# Side-chain changes in a minibinder against SoxS

This site on the regulatory protein SoxS from Hyphomicrobium posed a mixed chemical problem. Aromatic side chains lay among glycine- and proline-containing loops, with charged residues nearby. A binder had to cover the greasy surfaces without stranding polar groups away from water or a hydrogen-bond partner.

Target sequence: MLLPVLLPVRSADAAEVLMFVRPGCSWCELWRKEIGPIYPKTPEGRLAPLHELDIGSAPATLKLKSPLVYTPTFVVVSENQEVGRVTGYPGPDFFWSLLSRVLLDVPRDEP

Starting binder, 76 residues with two helices: ESAEDLERELEKAYREFLKVMEEFHREQDAASSGRSGNREEIRKLEKRLEKLRKRLQKLYKRYAARSGAADADDDG

Predicted starting complex, target first:
Amino acid sequence: MLLPVLLPVRSADAAEVLMFVRPGCSWCELWRKEIGPIYPKTPEGRLAPLHELDIGSAPATLKLKSPLVYTPTFVVVSENQEVGRVTGYPGPDFFWSLLSRVLLDVPRDEP
Amino acid sequence: ESAEDLERELEKAYREFLKVMEEFHREQDAASSGRSGNREEIRKLEKRLEKLRKRLQKLYKRYAARSGAADADDDG
Repeated sequence: MLLPVLLPVRSADAAEVLMFVRPGCSWCELWRKEIGPIYPKTPEGRLAPLHELDIGSAPATLKLKSPLVYTPTFVVVSENQEVGRVTGYPGPDFFWSLLSRVLLDVPRDEP
Repeated sequence: ESAEDLERELEKAYREFLKVMEEFHREQDAASSGRSGNREEIRKLEKRLEKLRKRLQKLYKRYAARSGAADADDDG
């Protein structure tokens, strides 16, 4: 009897957000203070869970549309491919607007 | 009509914010790599980014008020 190891049937998370940071990034710290605590509780955060990565540690399998230059940069990823990104942190309200706009391009139609 | 103008202005301001952010990071990287960084330039860029961020928030709030008030069936 093979039990799936505590595997919920993930809809293969339609997307995730990779937040690229670096040490000493004050705008990254501001995002963490203003958005970080609430992010996982929002519809956007549930649709696309966020993971922080150092800007120098982008996975080799990740297909980016352009180089990572700025921090923070929020890359929306689906199937190891960039759907779009939010570059910088332009403030809380506009951040959500930009992120929601990118999330519309996620191919999250039913499998 | 203001919603379309606000959206266009918001995008223009965001592009400027990104342009200044690029310059800011470039100056920071130069300072970190041991070149004589332009500390005054970094501070000026940081202040400019803060002003642009505040402008973006104000523009977005005006845009959202225009669009949010039509939460029901404004444009279809």

All structures and binding effects were predicted by computer, with nothing measured experimentally. Each mutant was compared with the parent, meaning the best design up to that point. Residues belong to the binder unless identified as the target's.

## Glu22Arg + His25Asn + Gln57Ala

Glu22Arg + His25Asn + Gln57Ala left predicted binding about the same, so the parent stayed. Arg22 still lay against target Tyr70 but lost the glutamate's hydrogen bond. Asn25 only grazed target Thr71, which histidine had hydrogen-bonded, and Ala57 let go of target Gly91. The contacts did not explain why these losses were tolerated.

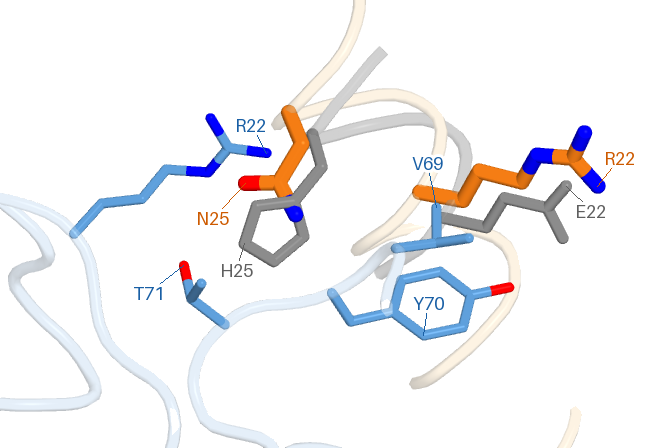
His25Asn and Glu22Arg near target Val69, Tyr70 and Thr71, with old side chains gray, new ones orange and target residues blue. Only one of the repeated predictions is pictured each time, with dashes for its possible hydrogen bonds; a bond that most other predictions lack is treated as absent in the text.

## Tyr14Phe + His25Tyr

Tyr14Phe + His25Tyr was predicted to bind more weakly. In the parent's first helix, Tyr14 hydrogen-bonded to the backbone of target Thr87, and His25 to target Thr71. The mutant could not be placed reliably, and either the missing hydroxyl at 14 or the larger ring at 25 might have been responsible.

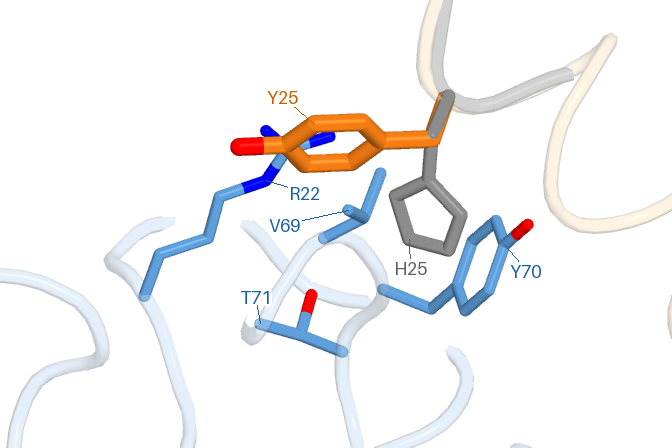
His25Tyr laid onto the parent's pose, near target Tyr70 and Thr71.

## Tyr60Leu

Tyr60Leu was predicted to destabilize the complex. From the second helix, Tyr60 had rested on target Asp93, Phe94 and Ser97. The new arrangement was uncertain, but a shorter, branched leucine probably covered that surface less well than a flat ring.

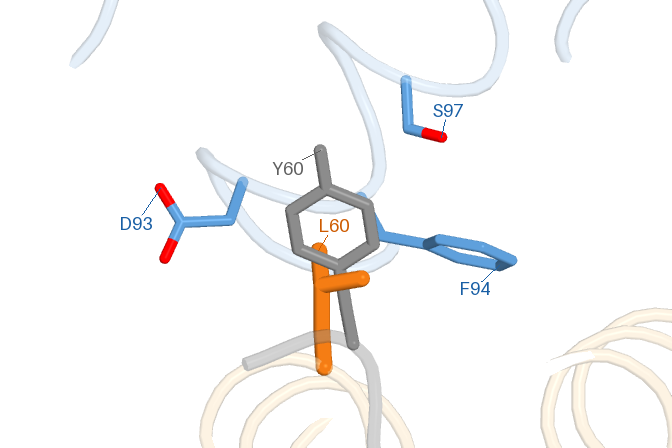
Tyr60Leu beside target Asp93, Phe94 and Ser97.

## Phe17Met + Arg53Ser

Weaker binding was predicted for Phe17Met + Arg53Ser. Phe17 had covered target Gly88, Tyr89 and Pro90, while Arg53 touched target Trp27 and formed a salt bridge with target Glu34. No dependable pose emerged, and losing the ring could not be separated from losing the charge.

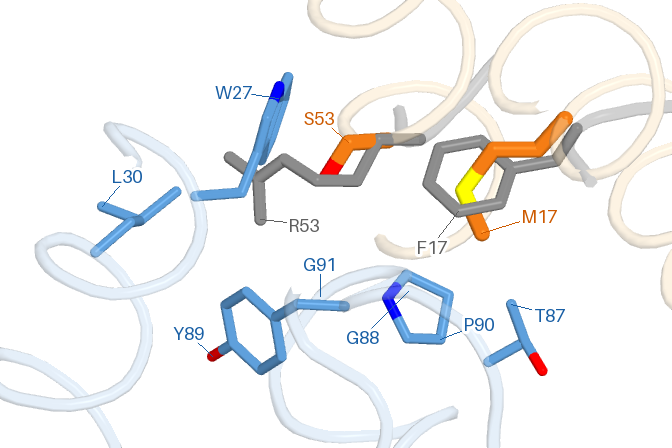
Arg53Ser and Phe17Met around target Trp27, Tyr89 and Pro90.

## Phe17Ser + Gln57Leu

Phe17Ser + Gln57Leu was predicted to bind far more weakly, with no well-defined placement. Small, polar serine probably left bare the target loop that Phe17 had covered, although replacing Gln57, which lay against target Gly91, may have contributed.

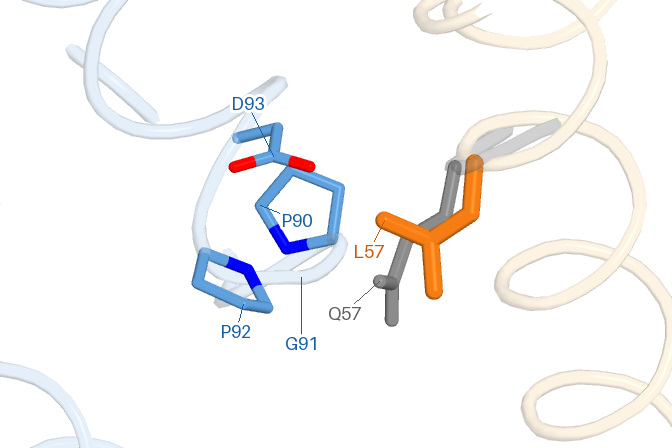
Gln57Leu overlaid on the parent's pose, near target Gly91 and Pro92.

## Phe17Arg + Leu56Thr

Phe17Arg + Leu56Thr was predicted to destabilize the complex severely. Phe17 and Leu56 had converged on target Pro90 from different helices, with Leu56 also reaching target Phe94. The mutant's geometry was unresolved, but charged and polar replacements plausibly suited this nonpolar patch poorly.

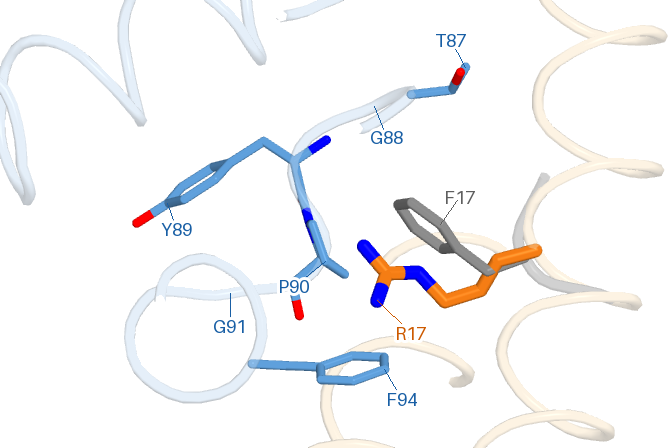
Phe17Arg laid onto the parent's pose, near target Tyr89, Pro90 and Phe94.

## Glu22Arg + His25Asn + Arg53Lys

Glu22Arg + His25Asn + Arg53Lys was predicted to bind more tightly and became the parent. Lys53 kept the contact with target Trp27 and the salt bridge to target Glu34, while trading the target's Pro90 for its Leu30 and Gly91. Asn25 hydrogen-bonded to the backbone of target Thr71, Arg22 leaned on target Tyr70, and Phe17 and Phe24 gained contact with target Trp27.

The same changes at 22 and 25 had been neutral alongside Gln57Ala, which suggested a benefit from Lys53, from keeping Gln57, or both.

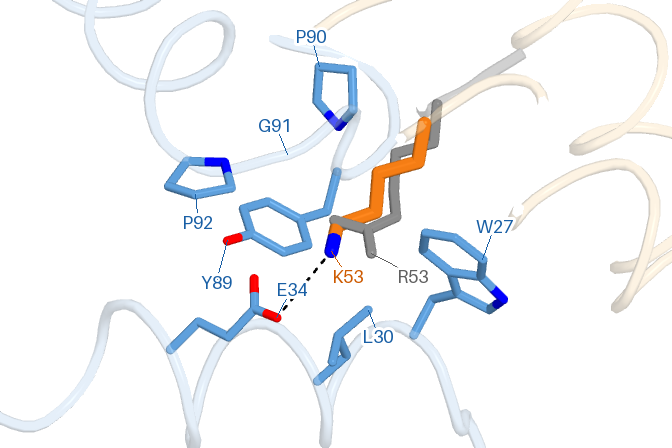
Arg53Lys among target Trp27, Leu30, Glu34 and Gly91.

## Tyr14Phe

Tyr14Phe alone was predicted to bind much more weakly, and its pose was uncertain. Phenylalanine retained the ring that had met target Pro90, Phe94 and Leu98, lacking only the hydroxyl. That pointed to the hydrogen bond with the backbone of target Thr87 as an important anchor.

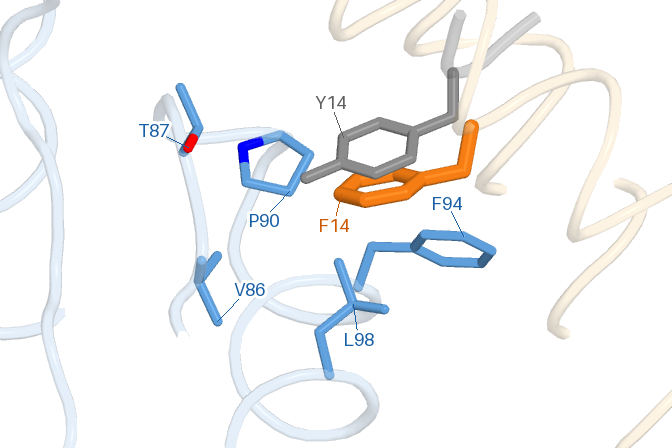
Tyr14Phe beside target Thr87, Pro90, Phe94 and Leu98.

## Tyr14Val + Glu46Leu + Gln57Arg

A large destabilization was predicted for Tyr14Val + Glu46Leu + Gln57Arg, which had no trustworthy pose. Valine removed both ring and hydroxyl at 14, making it the likeliest cause. Effects at 46, which had brushed target Ser26, and at 57, against target Gly91 and Pro92, could not be excluded.

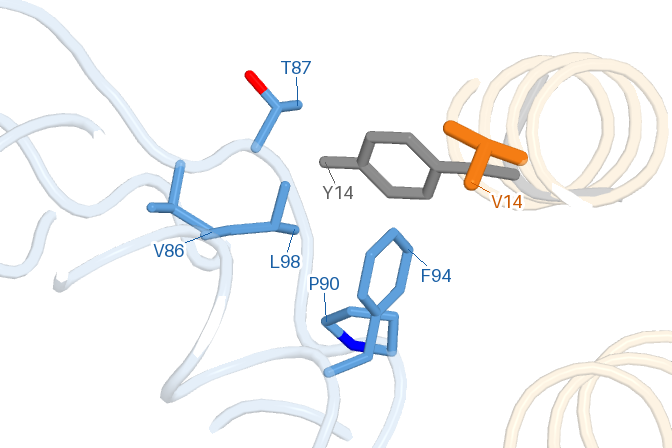
Tyr14Val overlaid on the parent's pose, near target Thr87 and Phe94.

## Arg22Ala + Lys53Asp

Arg22Ala + Lys53Asp was predicted to bind far more weakly. Although the mutant could not be positioned with confidence, aspartate put a negative charge where lysine had paired with target Glu34, probably turning attraction into repulsion. Alanine also removed most of the side chain lying on target Tyr70.

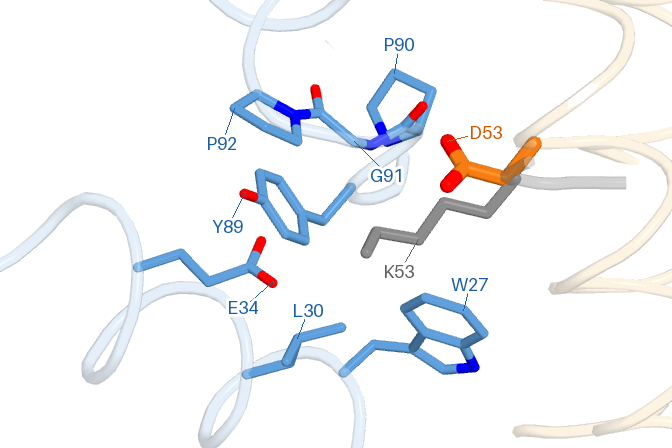
Lys53Asp near target Trp27, Leu30 and Glu34.

## Glu50His + Gln57His

Glu50His + Gln57His was predicted to stabilize the complex, and both changes were carried forward. His50 settled against target Trp27, which glutamate had only skimmed. His57 gave up target Gly91 and Pro92 and just brushed target Asp93. Better coverage of the tryptophan was a plausible explanation, though neither change was tested alone.

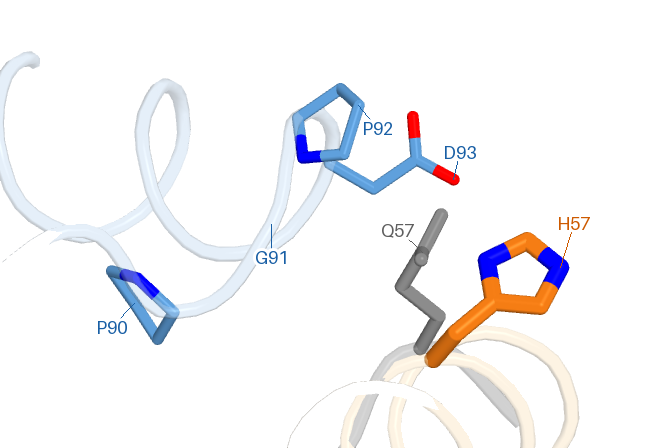
Gln57His beside target Gly91, Pro92 and Asp93.

## Asn25Ser + Glu46Ile + Leu49Arg

Much weaker binding was predicted for Asn25Ser + Glu46Ile + Leu49Arg, with no reliable placement. Serine may have been too short to reach the backbone of target Thr71, and arginine introduced charge where Leu49 had met target Trp27. Glu46 had made only marginal contact.

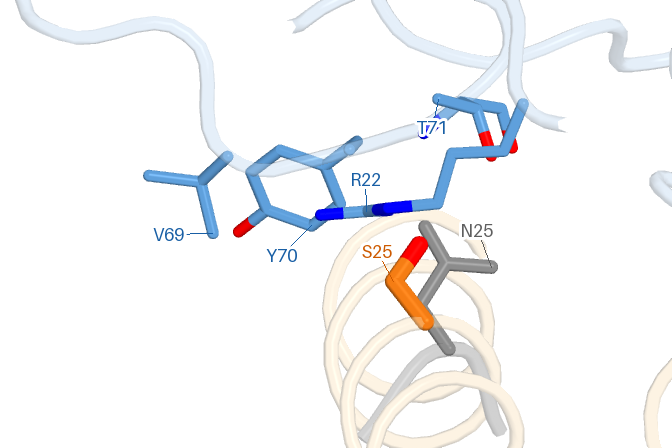
Asn25Ser laid onto the parent's pose, near target Tyr70 and Thr71.

## Gln28Glu

Gln28Glu was predicted to bind far more tightly and became the parent. Glutamine had hardly reached target Gly24, whereas glutamate lay against target Cys25 and hydrogen-bonded to both the backbone and side chain of target Ser26. A carboxylate accepts hydrogen bonds through both oxygens, so it probably matched the backbone NH and serine hydroxyl better than the similarly sized amide.

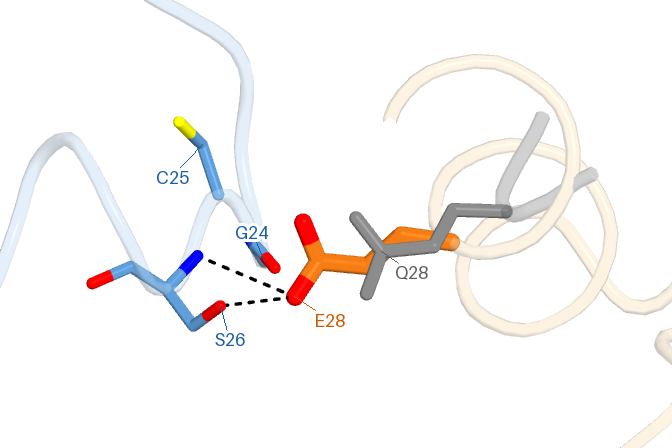
Gln28Glu beside target Gly24, Cys25 and Ser26.

## Ser32Val + Glu46Asn + Leu56Ile

Ser32Val + Glu46Asn + Leu56Ile was predicted to stabilize the complex and was kept. Val32 exchanged a hydrogen bond to the backbone of target Pro23 for packing against target Gly24. Asn46 hydrogen-bonded to target Trp27, where glutamate had made no lasting contact. Ile56 held target Phe94 but released target Pro90. The gain could not be assigned to any single change.

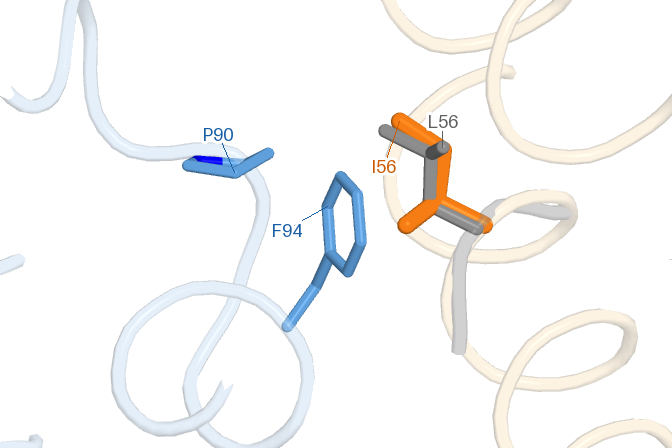
Leu56Ile next to target Pro90 and Phe94.

## Phe17Leu + Asp29Glu + Asp73Gln

Phe17Leu + Asp29Glu + Asp73Gln was predicted to destabilize the complex greatly. Phe17 had spanned target Trp27, Tyr89 and Pro90, but leucine reached only the proline. Glu29 lost aspartate's contact with the target's Arg22, and position 73 stayed off the interface. Met21 shifted from target Tyr70 to target Gly88, and a salt bridge gained between Glu7 and target Arg101 evidently did not compensate.

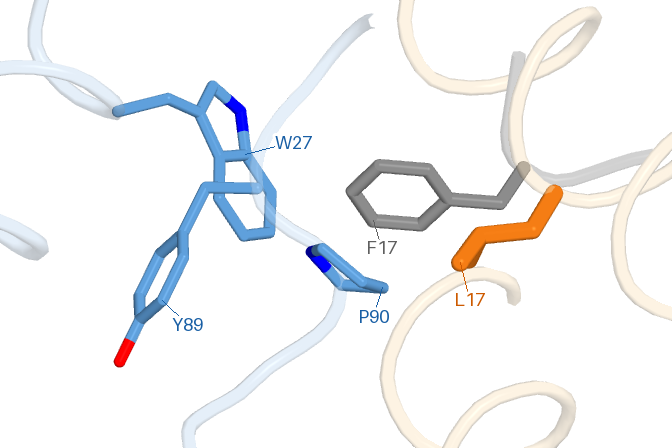
Phe17Leu near target Trp27, Tyr89 and Pro90.

## Glu23Arg + Tyr60Phe

Predicted binding was essentially unchanged by Glu23Arg + Tyr60Phe, and the parent was retained. Position 23 made no persistent contact, while Phe60 met target Asp93, Phe94 and Ser97 as tyrosine had. Together with Tyr60Leu, this suggested that the ring mattered here and the hydroxyl was dispensable.

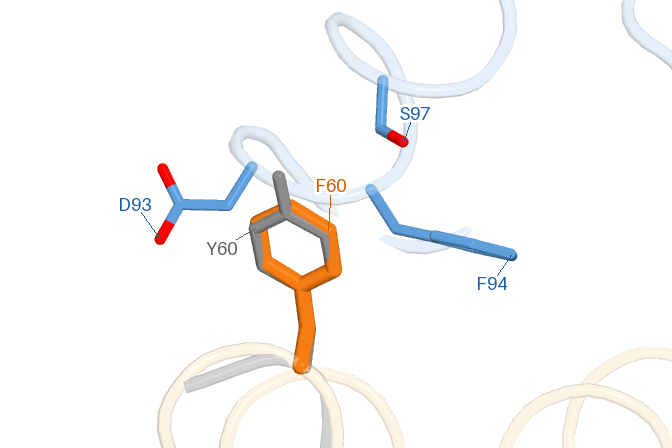
Tyr60Phe beside target Asp93, Phe94 and Ser97.

## Glu1Met + His50Met

Glu1Met + His50Met was predicted to bind about as tightly as the parent and was not adopted. Position 1 did not engage the target. Methionine took over histidine's contact with target Trp27, suggesting that this packing did not require a ring.

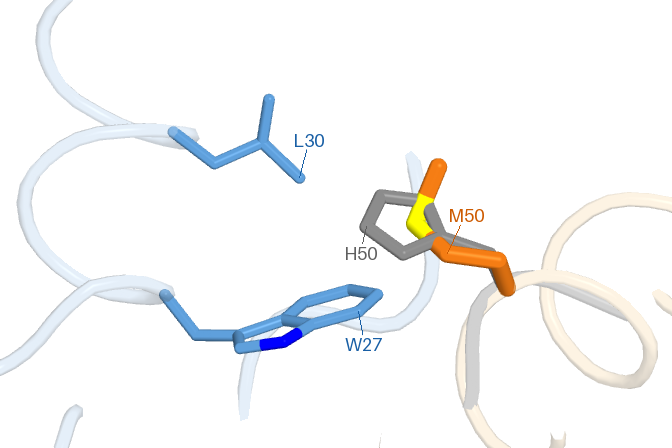
His50Met near target Trp27 and Leu30.

## Leu49Ala + His50Met + Gly76Gln

Leu49Ala + His50Met + Gly76Gln had little effect on predicted stability, so the parent stayed. Ala49 still touched target Trp27, Met50 reached target Trp27 and Leu30, and Gln76 lay outside the interface. Leu18 replaced Met21 against target Tyr70, so similar surfaces apparently remained covered.

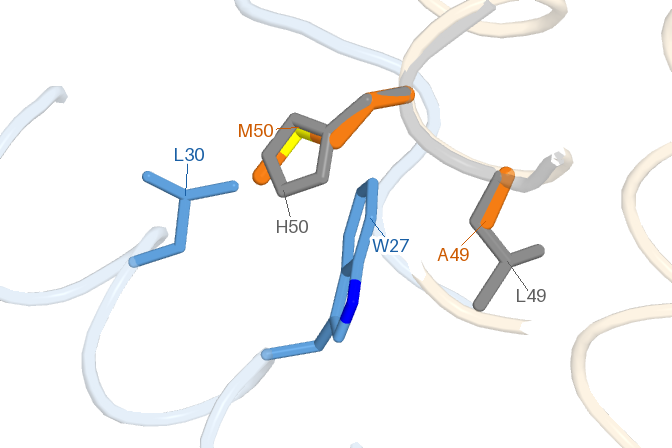
His50Met and Leu49Ala beside target Trp27 and Leu30.

## Leu49Ala + His50Met + Ala70Glu

Leu49Ala + His50Met + Ala70Glu was predicted to be neutral too, and was set aside. Ala49 and Met50 both contacted target Trp27, Leu18 again took over at target Tyr70, and the binder's Glu70 found no steady partner. Position 49 thus seemed to tolerate a small side chain, at least beside Met50.

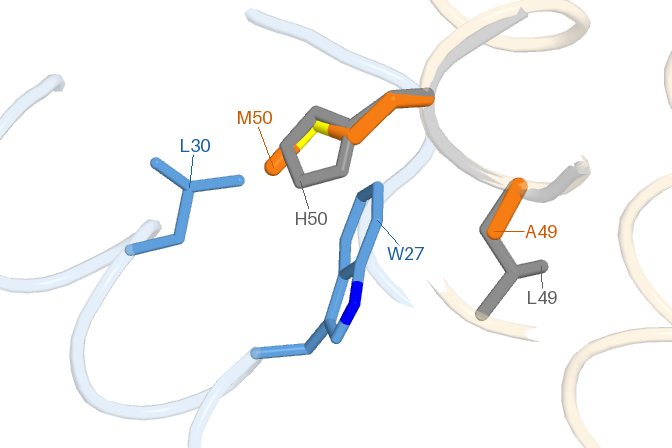
His50Met and Leu49Ala with target Trp27 and Leu30.

## The final design and what the target favored

The best design carried Glu22Arg + His25Asn + Gln28Glu + Ser32Val + Glu46Asn + Glu50His + Arg53Lys + Leu56Ile + Gln57His. It was predicted to bind far more tightly than the starting binder, with a confidently modelled interface.

Final sequence: ESAEDLERELEKAYREFLKVMREFNREEDAAVSGRSGNREEIRKLNKRLHKLKKRIHKLYKRYAARSGAADADDDG

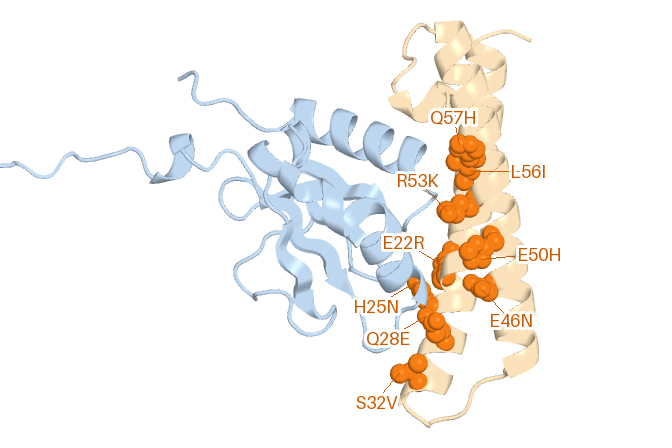
The whole final complex, with the target pale blue, the binder pale orange and side chains that differ from the start as orange spheres.

On the first helix, the predictions favored tyrosine at 14 to hydrogen-bond with the backbone of target Thr87, phenylalanine at 17 to bridge target Trp27 and Pro90, and glutamate at 28 to engage target Ser26. Single changes supported the choices at 14 and 28, whereas the case for 17 rested on combined mutants.

On the second helix, they favored a positive charge at 53 opposite target Glu34, and a nonpolar residue at 56 and an aromatic ring at 60 against target Phe94. The preferred design also surrounded target Trp27 with Met21, Phe24, Asn46, Leu49 and His50, with some latitude at 49 and 50.

The predictions argued against removing the hydroxyl at 14 or the rings at 17 and 60. Less directly, they also disfavored serine or aspartate at 53, threonine at 56 and arginine at 49.